The target was a helix-turn-helix protein from Marinobacter.

Target sequence: MMQTETSKREAPPVKRFDPKYVQVSRKEAAAIIGRSPTEFDRLRKRDDRCPKGHKAGNGRMARVMFRLSDVYRYSEQLIEDAEQADDRS

Starting minibinder sequence: GLTPAQRRAKRAMAADMRALRRKLRMLRRAVKAAGSPPLADFIRRIIRFGGRILRNKRATFKQYKMFYGTFRRIALIGIGLAEEFVREEREAAQ

In silico complex, binder last:
């Protein structure tokens, strides 16, 4: 019973479960779109629609992270491209 | 056409997608009830994405397998987020 701290700290933060604020690594992002990390790096350079990512910190060693919502949106665009290519048959 | 092995694999992928979509529909209701419209909407989009793949009769086997892989990875992420959110909401209510 002495665990009487307020419930405010126990409430789930909306941001932590909102896909706009959930972050994934480069490796995870590549897997989501069905590419190797190397192929994903090429897409990041050559395809303007591909998420560029952001540093998760201010240091030189900060890893590049990606928003889950951005990676998902890009995966949808890649599928649309494949469907449009089929229509040219 | 598809080889017999490819046809069997495609049926297995479709069955897995249907099972994941059923679980996602259940979790979407729980997440909405627990108070996260953005997560519930994300789950809804995943469900629709899987439905689009299931209805696609023109994709090659390679394309279908790629679409399935993408769907499965996103679905597992959505399930994980939903289960954790509902668990934390239940604990916060205790």
């Amino acid at each position: 019973m002495m665990q009487t701290e307020t419930s405010k700290r126990e409430a789930p933060p909306v941001k932590r479960f909102d896909p706009k604020y959930v972050q994934v690594s480069r490796k995870e992002a590549a897997a989501i779109i069905g590419r190797s990390p190397t192929e994903f790096d090429r897409l990041r350079k050559r395809d303007d629609r591909c998420p560029k990512g952001h540093k998760a910190g201010n240091g030189r060693m900060a890893r590049v992270m990606f928003r889950l919502s951005d990676v998902y949106r890009y995966s949808e665009q890649l599928i649309e491209d494949a469907e449009q290519a089929d229509d040219r048959s | 056409g598809l080889t017999p092995a490819q046809r069997r694999a495609k049926r297995a992928m479709a069955a897995d997608m249907r099972a994941l979509r059923r679980k996602l529909r259940m979790l979407r209701r729980a997440v909405k009830a627990a108070g996260s419209p953005p997560l519930a909407d994300f789950i809804r989009r995943i469900i629709r994405f899987g439905g689009r793949i299931l209805r696609n009769k023109r994709a090659t086997f390679k394309q279908y397998k790629m679409f399935y892989g993408t769907f499965r990875r996103i679905a597992l992420i959505g399930i994980g987020l939903a289960e954790e959110f509902v668990r934390e909401e239940r604990e916060a209510a205790q």

All structures here were computed, so every effect on binding is a prediction rather than a measurement.

## Step 1: I46L

The binder mutation I46L left predicted binding about the same. In the binder's second helix, I46 had only grazed target Y72, whereas leucine packed against that ring. The closer contact brought no clear advantage, and the starting design remained the running best.

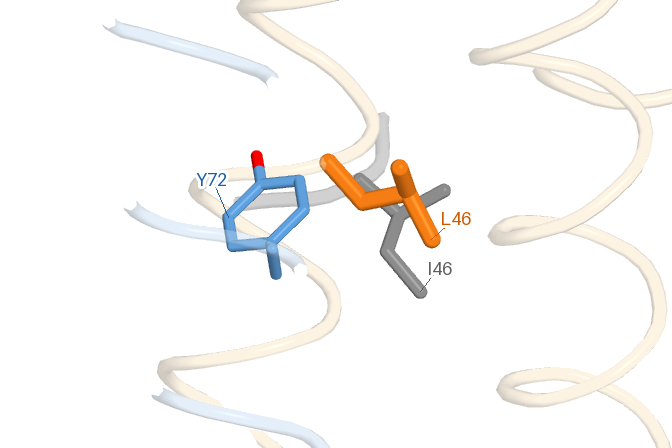
I46L beside target Y72, with the old side chain in gray, the new one in orange and target residues in blue. Dashes in these pictures mark polar contacts in a single prediction; the description keeps to bonds found in a majority of the models.

## Step 2: F42W

F42W was predicted to weaken binding and was not kept. Binder F42, also in helix 2, rested on a hydrophobic patch formed by target P19, L68 and Y72. The tryptophan variant could not be placed with confidence. Its larger ring may have been too bulky for the patch.

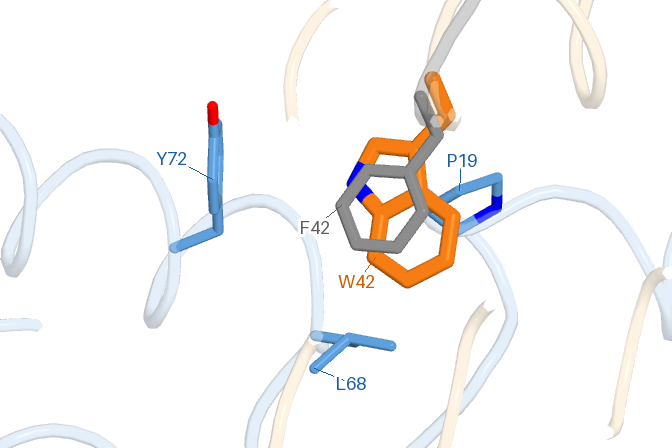
F42W with target P19, L68 and Y72.

## Step 3: F42Q

With F42Q, the design was less likely to bind, by the model. No reliable pose emerged, but a polar amide would plausibly be a poor substitute for a phenyl ring against target P19, L68 and Y72. Together with the tryptophan result, this suggested that both shape and hydrophobicity mattered. The binder kept F42.

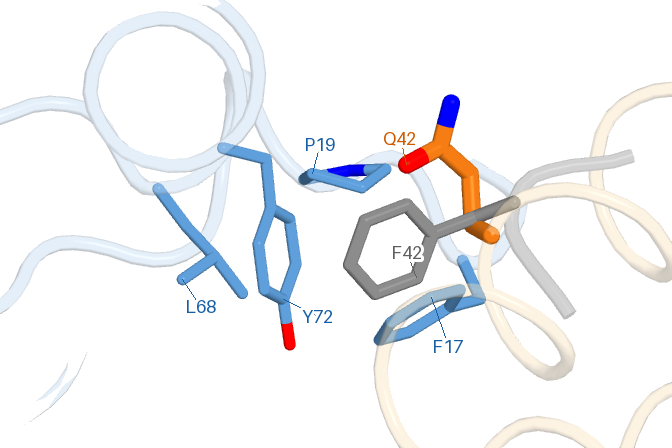
F42Q among target F17, P19, L68 and Y72.

## Step 4: A59R+L81Q

The pair A59R+L81Q was predicted to weaken binding greatly. Binder A59 lay in a loop with no steady target contact, while L81 in helix 3 packed against target V22. The variant's placement was uncertain. Making a hydrophobic contact polar seemed the likelier cause, although the mutations were not tested separately. Neither was carried forward.

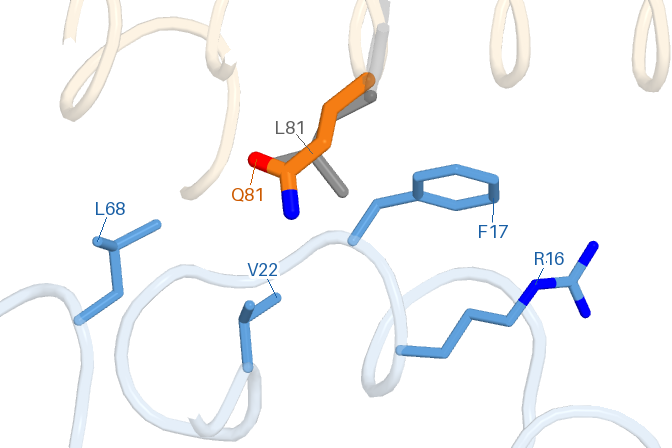
L81Q with target R16, F17, V22 and L68.

## Step 5: M66Q

M66Q made little difference to predicted binding. In binder helix 3, methionine had brushed target R35, and glutamine instead made glancing contact with target K27, E28 and A31 as the pose shifted. Binder R48 gained a salt bridge to target E76, and binder F49 moved from target I79 to A31 and I32. Meanwhile, binder P38 left target D18, and binder R52 lost its salt bridge to target E83. The gains and losses may have offset each other, and the running best stood.

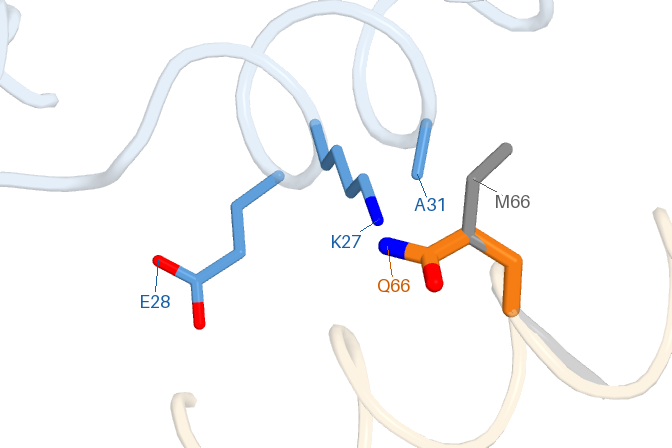
M66Q near target K27, E28 and A31, with the old binder laid onto the new pose.

## Step 6: F49M

F49M was predicted to strengthen binding. The phenylalanine in binder helix 2 had packed against target I79; methionine kept that contact and also reached target Y72. Methionine is hydrophobic but more flexible than an aromatic side chain, which may have helped it fit along this target helix. The F49M design became the running best.

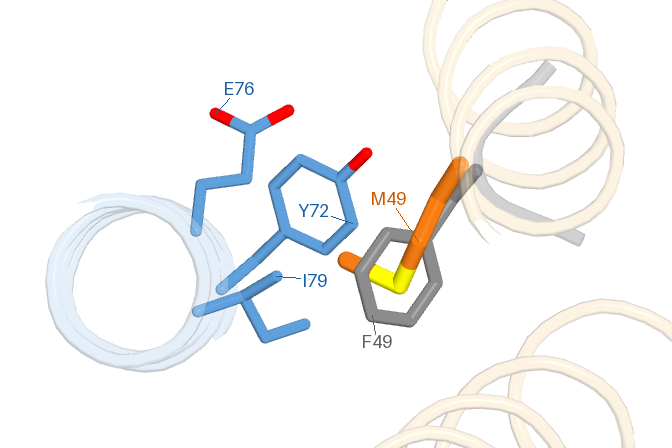
F49M alongside target Y72, E76 and I79.

## Step 7: F42V+Q94R

By the model, F42V+Q94R made the design far less likely to bind, and both mutations were dropped. Q94, at the binder's C terminus, had no lasting target contact, whereas binder F42 lay against target P19, L68 and Y72. No dependable pose was obtained. Valine is short and less suited to helices, so a loss at position 42 would fit the earlier substitutions there, but Q94R could also have contributed.

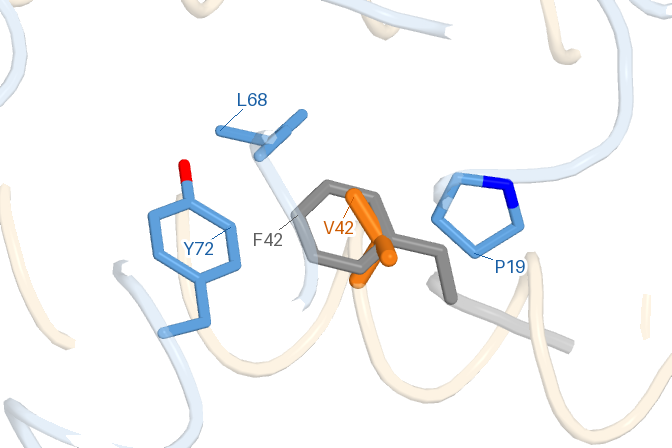
F42V with target P19, L68 and Y72.

## Step 8: L39N

A large weakening of binding was predicted for L39N, which was not kept. In binder helix 2, L39 only skimmed target F17 and P19, and the variant had no trustworthy pose. Such light contacts did not explain so large an effect. The leucine may have supported the binder's own fold in a way that polar asparagine could not.

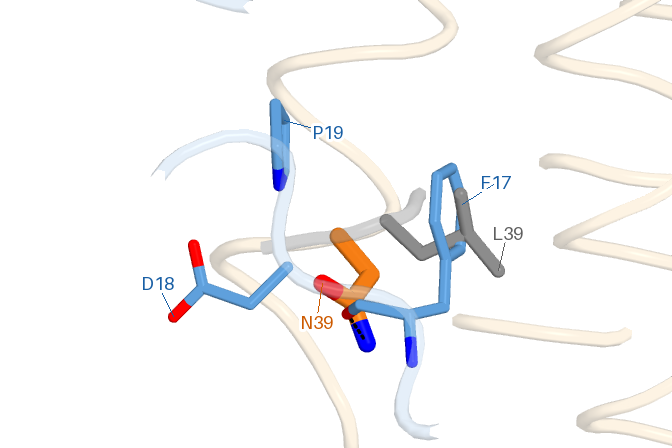
L39N near target F17, D18 and P19.

## Step 9: L39Y

L39Y also left the design much less likely to bind, by the model. Again the complex was too uncertain to show what replaced the faint contacts with target F17 and P19. With both a small polar residue and a large aromatic one disfavored, the position appeared to need something of leucine's shape and character. The binder retained L39.

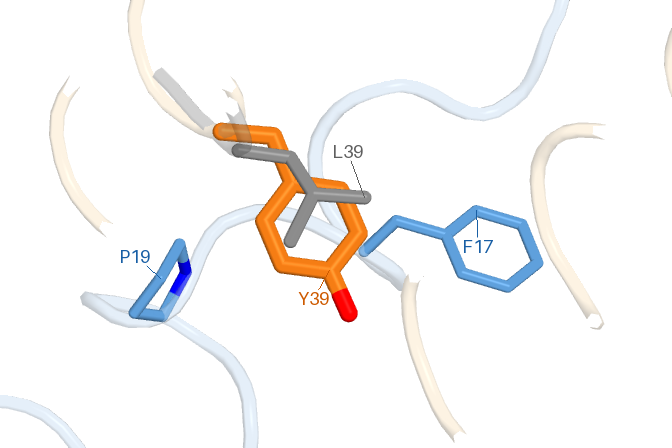
L39Y near target F17 and P19.

## Step 10: I74L

I74L was predicted to strengthen binding greatly. Both side chains, in binder helix 3, packed against target I32 and Y72, so the visible differences lay elsewhere. Binder R45 exchanged a backbone hydrogen bond with target Y72 for a salt bridge to target E76. Binder M49 moved from target Y72 to S75, and binder I53 came to rest on target I79.

Leucine branches farther from the backbone than isoleucine and generally suits helices better, which may have let the neighboring helices settle more favorably on the target. I74L joined F49M in the running best.

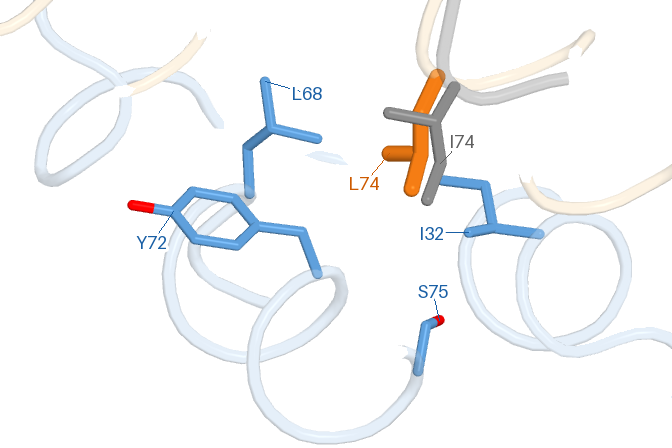
I74L among target I32, L68, Y72 and S75.

## Step 11: F85Y

Predicted binding was essentially unchanged by F85Y. Binder F85, in helix 3, lay against target F17; tyrosine preserved this contact and added one with target P12. The extra hydroxyl seemed to be tolerated without offering a benefit, so the running best kept phenylalanine.

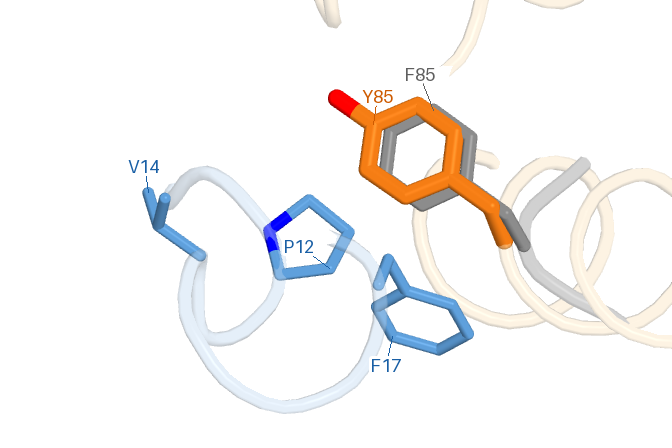
F85Y with target P12, V14 and F17.

## Step 12: M49V+R52K

Combining M49V+R52K in binder helix 2 made binding less likely, by the model. M49 had spanned target S75, E76 and I79, but valine reached only E76. Binder R52 had packed against target E80 and E83 and formed a salt bridge with E83, while lysine made just a salt bridge to E80. Reduced packing along the target helix was a plausible cause, though neither mutation could be singled out. The pair was set aside.

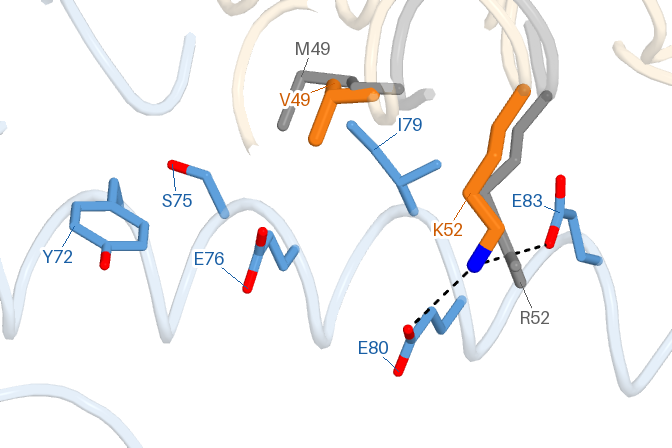
M49V+R52K along target Y72, S75, E76, I79, E80 and E83.

## Step 13: R58H

With R58H, the design was about as likely to bind as before, by the model. Arginine and histidine in this binder loop both rested against target D86, although binder R52 lost its packing on target E80 in the variant. Histidine is mostly uncharged at neutral pH, so a positive charge here appeared dispensable. The running best did not change.

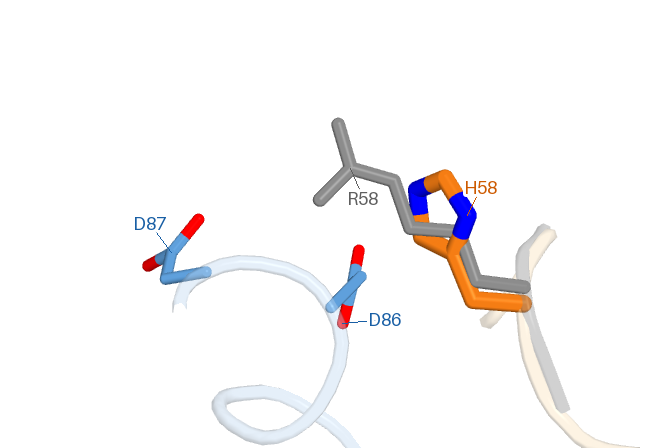
R58H beside target D86 and D87.

## Step 14: L39Y+R52Y

L39Y+R52Y was predicted to weaken binding sharply and was not retained. Binder L39 had lightly touched target F17 and P19, and binder R52 had engaged the acidic target residues E80 and E83. The variant could not be positioned reliably, but a neutral tyrosine could not have preserved the salt bridge to E83. Since L39Y alone had been very damaging in an earlier background, the cost of R52Y remained unknown.

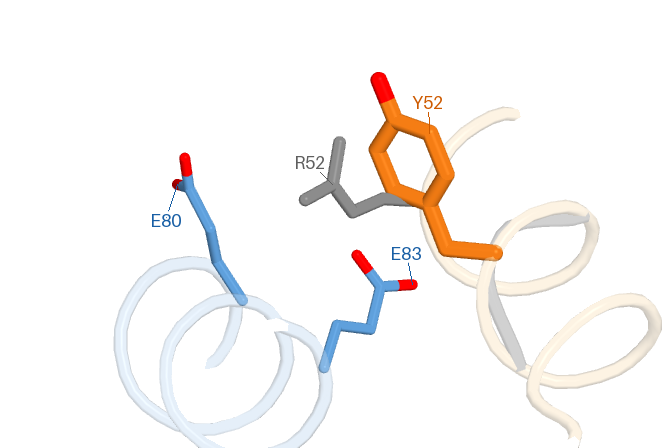
R52Y near target E80 and E83, with the variant laid onto the earlier design's pose.

## Step 15: L81A

The model found binding far less likely with L81A. In the running best, L81 of binder helix 3 packed against target F17. Alanine still contacted that residue, but the binder adopted a different pose. The bulk of leucine may have helped set the binder's orientation, a reading compatible with the earlier pair containing L81Q. Leucine stayed.

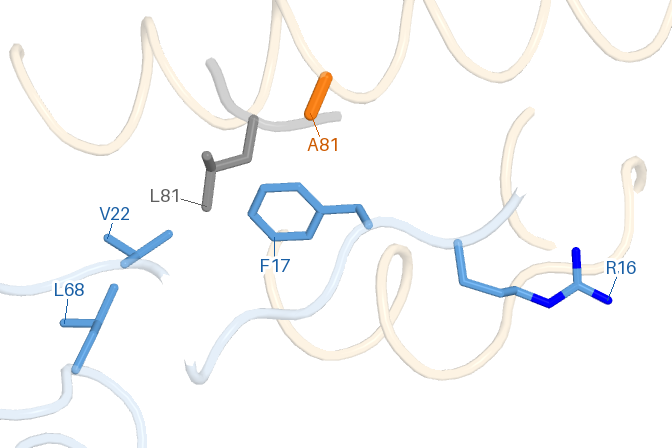
L81A with target R16, F17, V22 and L68.

## Step 16: R45K+I46L

Together, R45K+I46L in binder helix 2 were predicted to strengthen binding. Lysine kept arginine's packing on target Y72 but gave up the salt bridge to target E76, which paired with binder R52 instead. Binder I46 had no steady target contact in the running best, whereas leucine reached Y72. Binder M49 also returned from target S75 to Y72.

Gathering hydrophobic side chains around that ring while keeping E76 paired may have produced the gain. I46L alone had been neutral in the starting design, but the background now differed, so neither mutation could take sole credit. Both entered the running best.

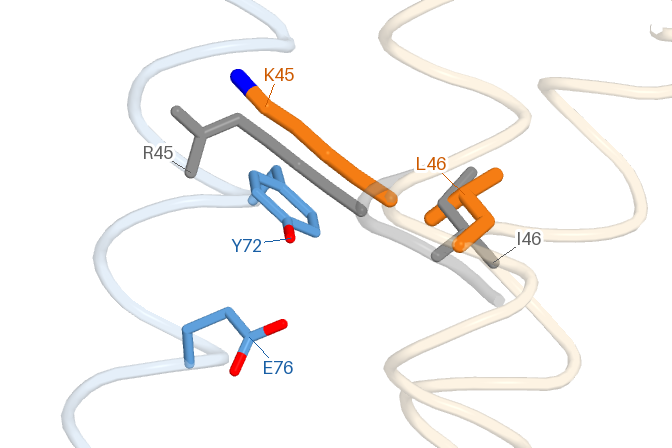
R45K+I46L beside target Y72 and E76.

## Step 17: L74A+F85A

For L74A+F85A, both in binder helix 3, the prediction was much weaker binding. L74 had packed against target I32 and Y72, while alanine scarcely reached Y72. Binder A85 still met target F17, with a far smaller side chain.

Elsewhere, binder M49 and R52 lost their respective packing and salt bridge with target E76, and binder T70 lost its hydrogen bond to the backbone of target I32. New interactions from binder L39, K45 and R58 to target F17, Y72 and D87, respectively, did not compensate. Lost hydrophobic bulk probably mattered, though each mutation's share was unresolved. Neither was kept.

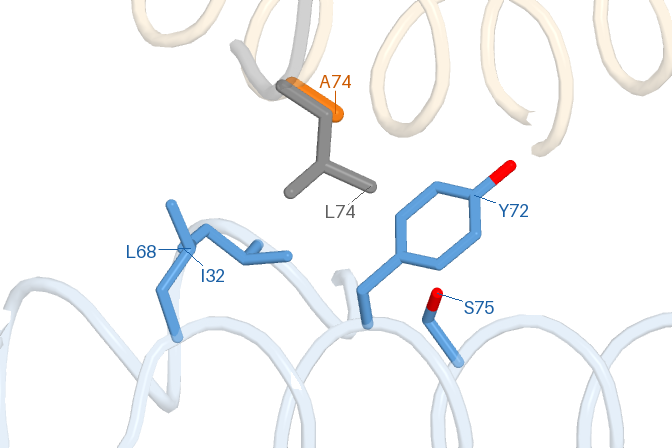
L74A among target I32, L68, Y72 and S75.

## What the predictions favored

The best design overall carried R45K+I46L+F49M+I74L and was far more likely to bind than the starting design, by the model.

Final sequence: GLTPAQRRAKRAMAADMRALRRKLRMLRRAVKAAGSPPLADFIRKLIRMGGRILRNKRATFKQYKMFYGTFRRLALIGIGLAEEFVREEREAAQ

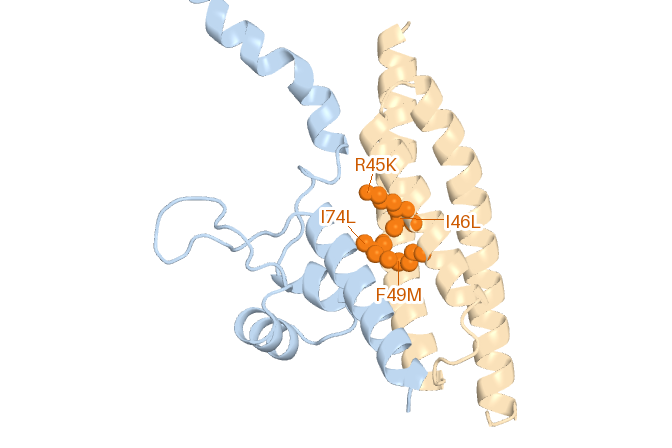
The whole final complex, with the target in pale blue, the binder in pale orange and the side chains of R45K+I46L+F49M+I74L as orange spheres.

The predictions favored a closely fitted hydrophobic surface around target Y72 and its neighbors I32, L68 and I79. On the binder, this meant phenylalanine at 42, flexible methionine at 49, leucine at 74, and K45 together with L46. Binder F67 and I77 extended the packing, and T70 and R73 hydrogen-bonded to the target backbone, although these positions were never varied.

Around target F17 and V22, the preferred binder had leucine at 81, with either phenylalanine or tyrosine serving at 85. Complementary charges bordered the packing: binder R52 faced target E76, E80 and E83, and binder E88 paired with target R16. Binder positions 58 and 66 tolerated the substitutions tried.

The predictions argued against replacing binder L39 with a polar or aromatic residue, despite its slight contact, against enlarging F42 or making it polar, and against shrinking L81. Paired mutations also cautioned, less directly, against short side chains at binder positions 42, 49, 74 and 85, a polar one at 81, and giving up arginine at 52.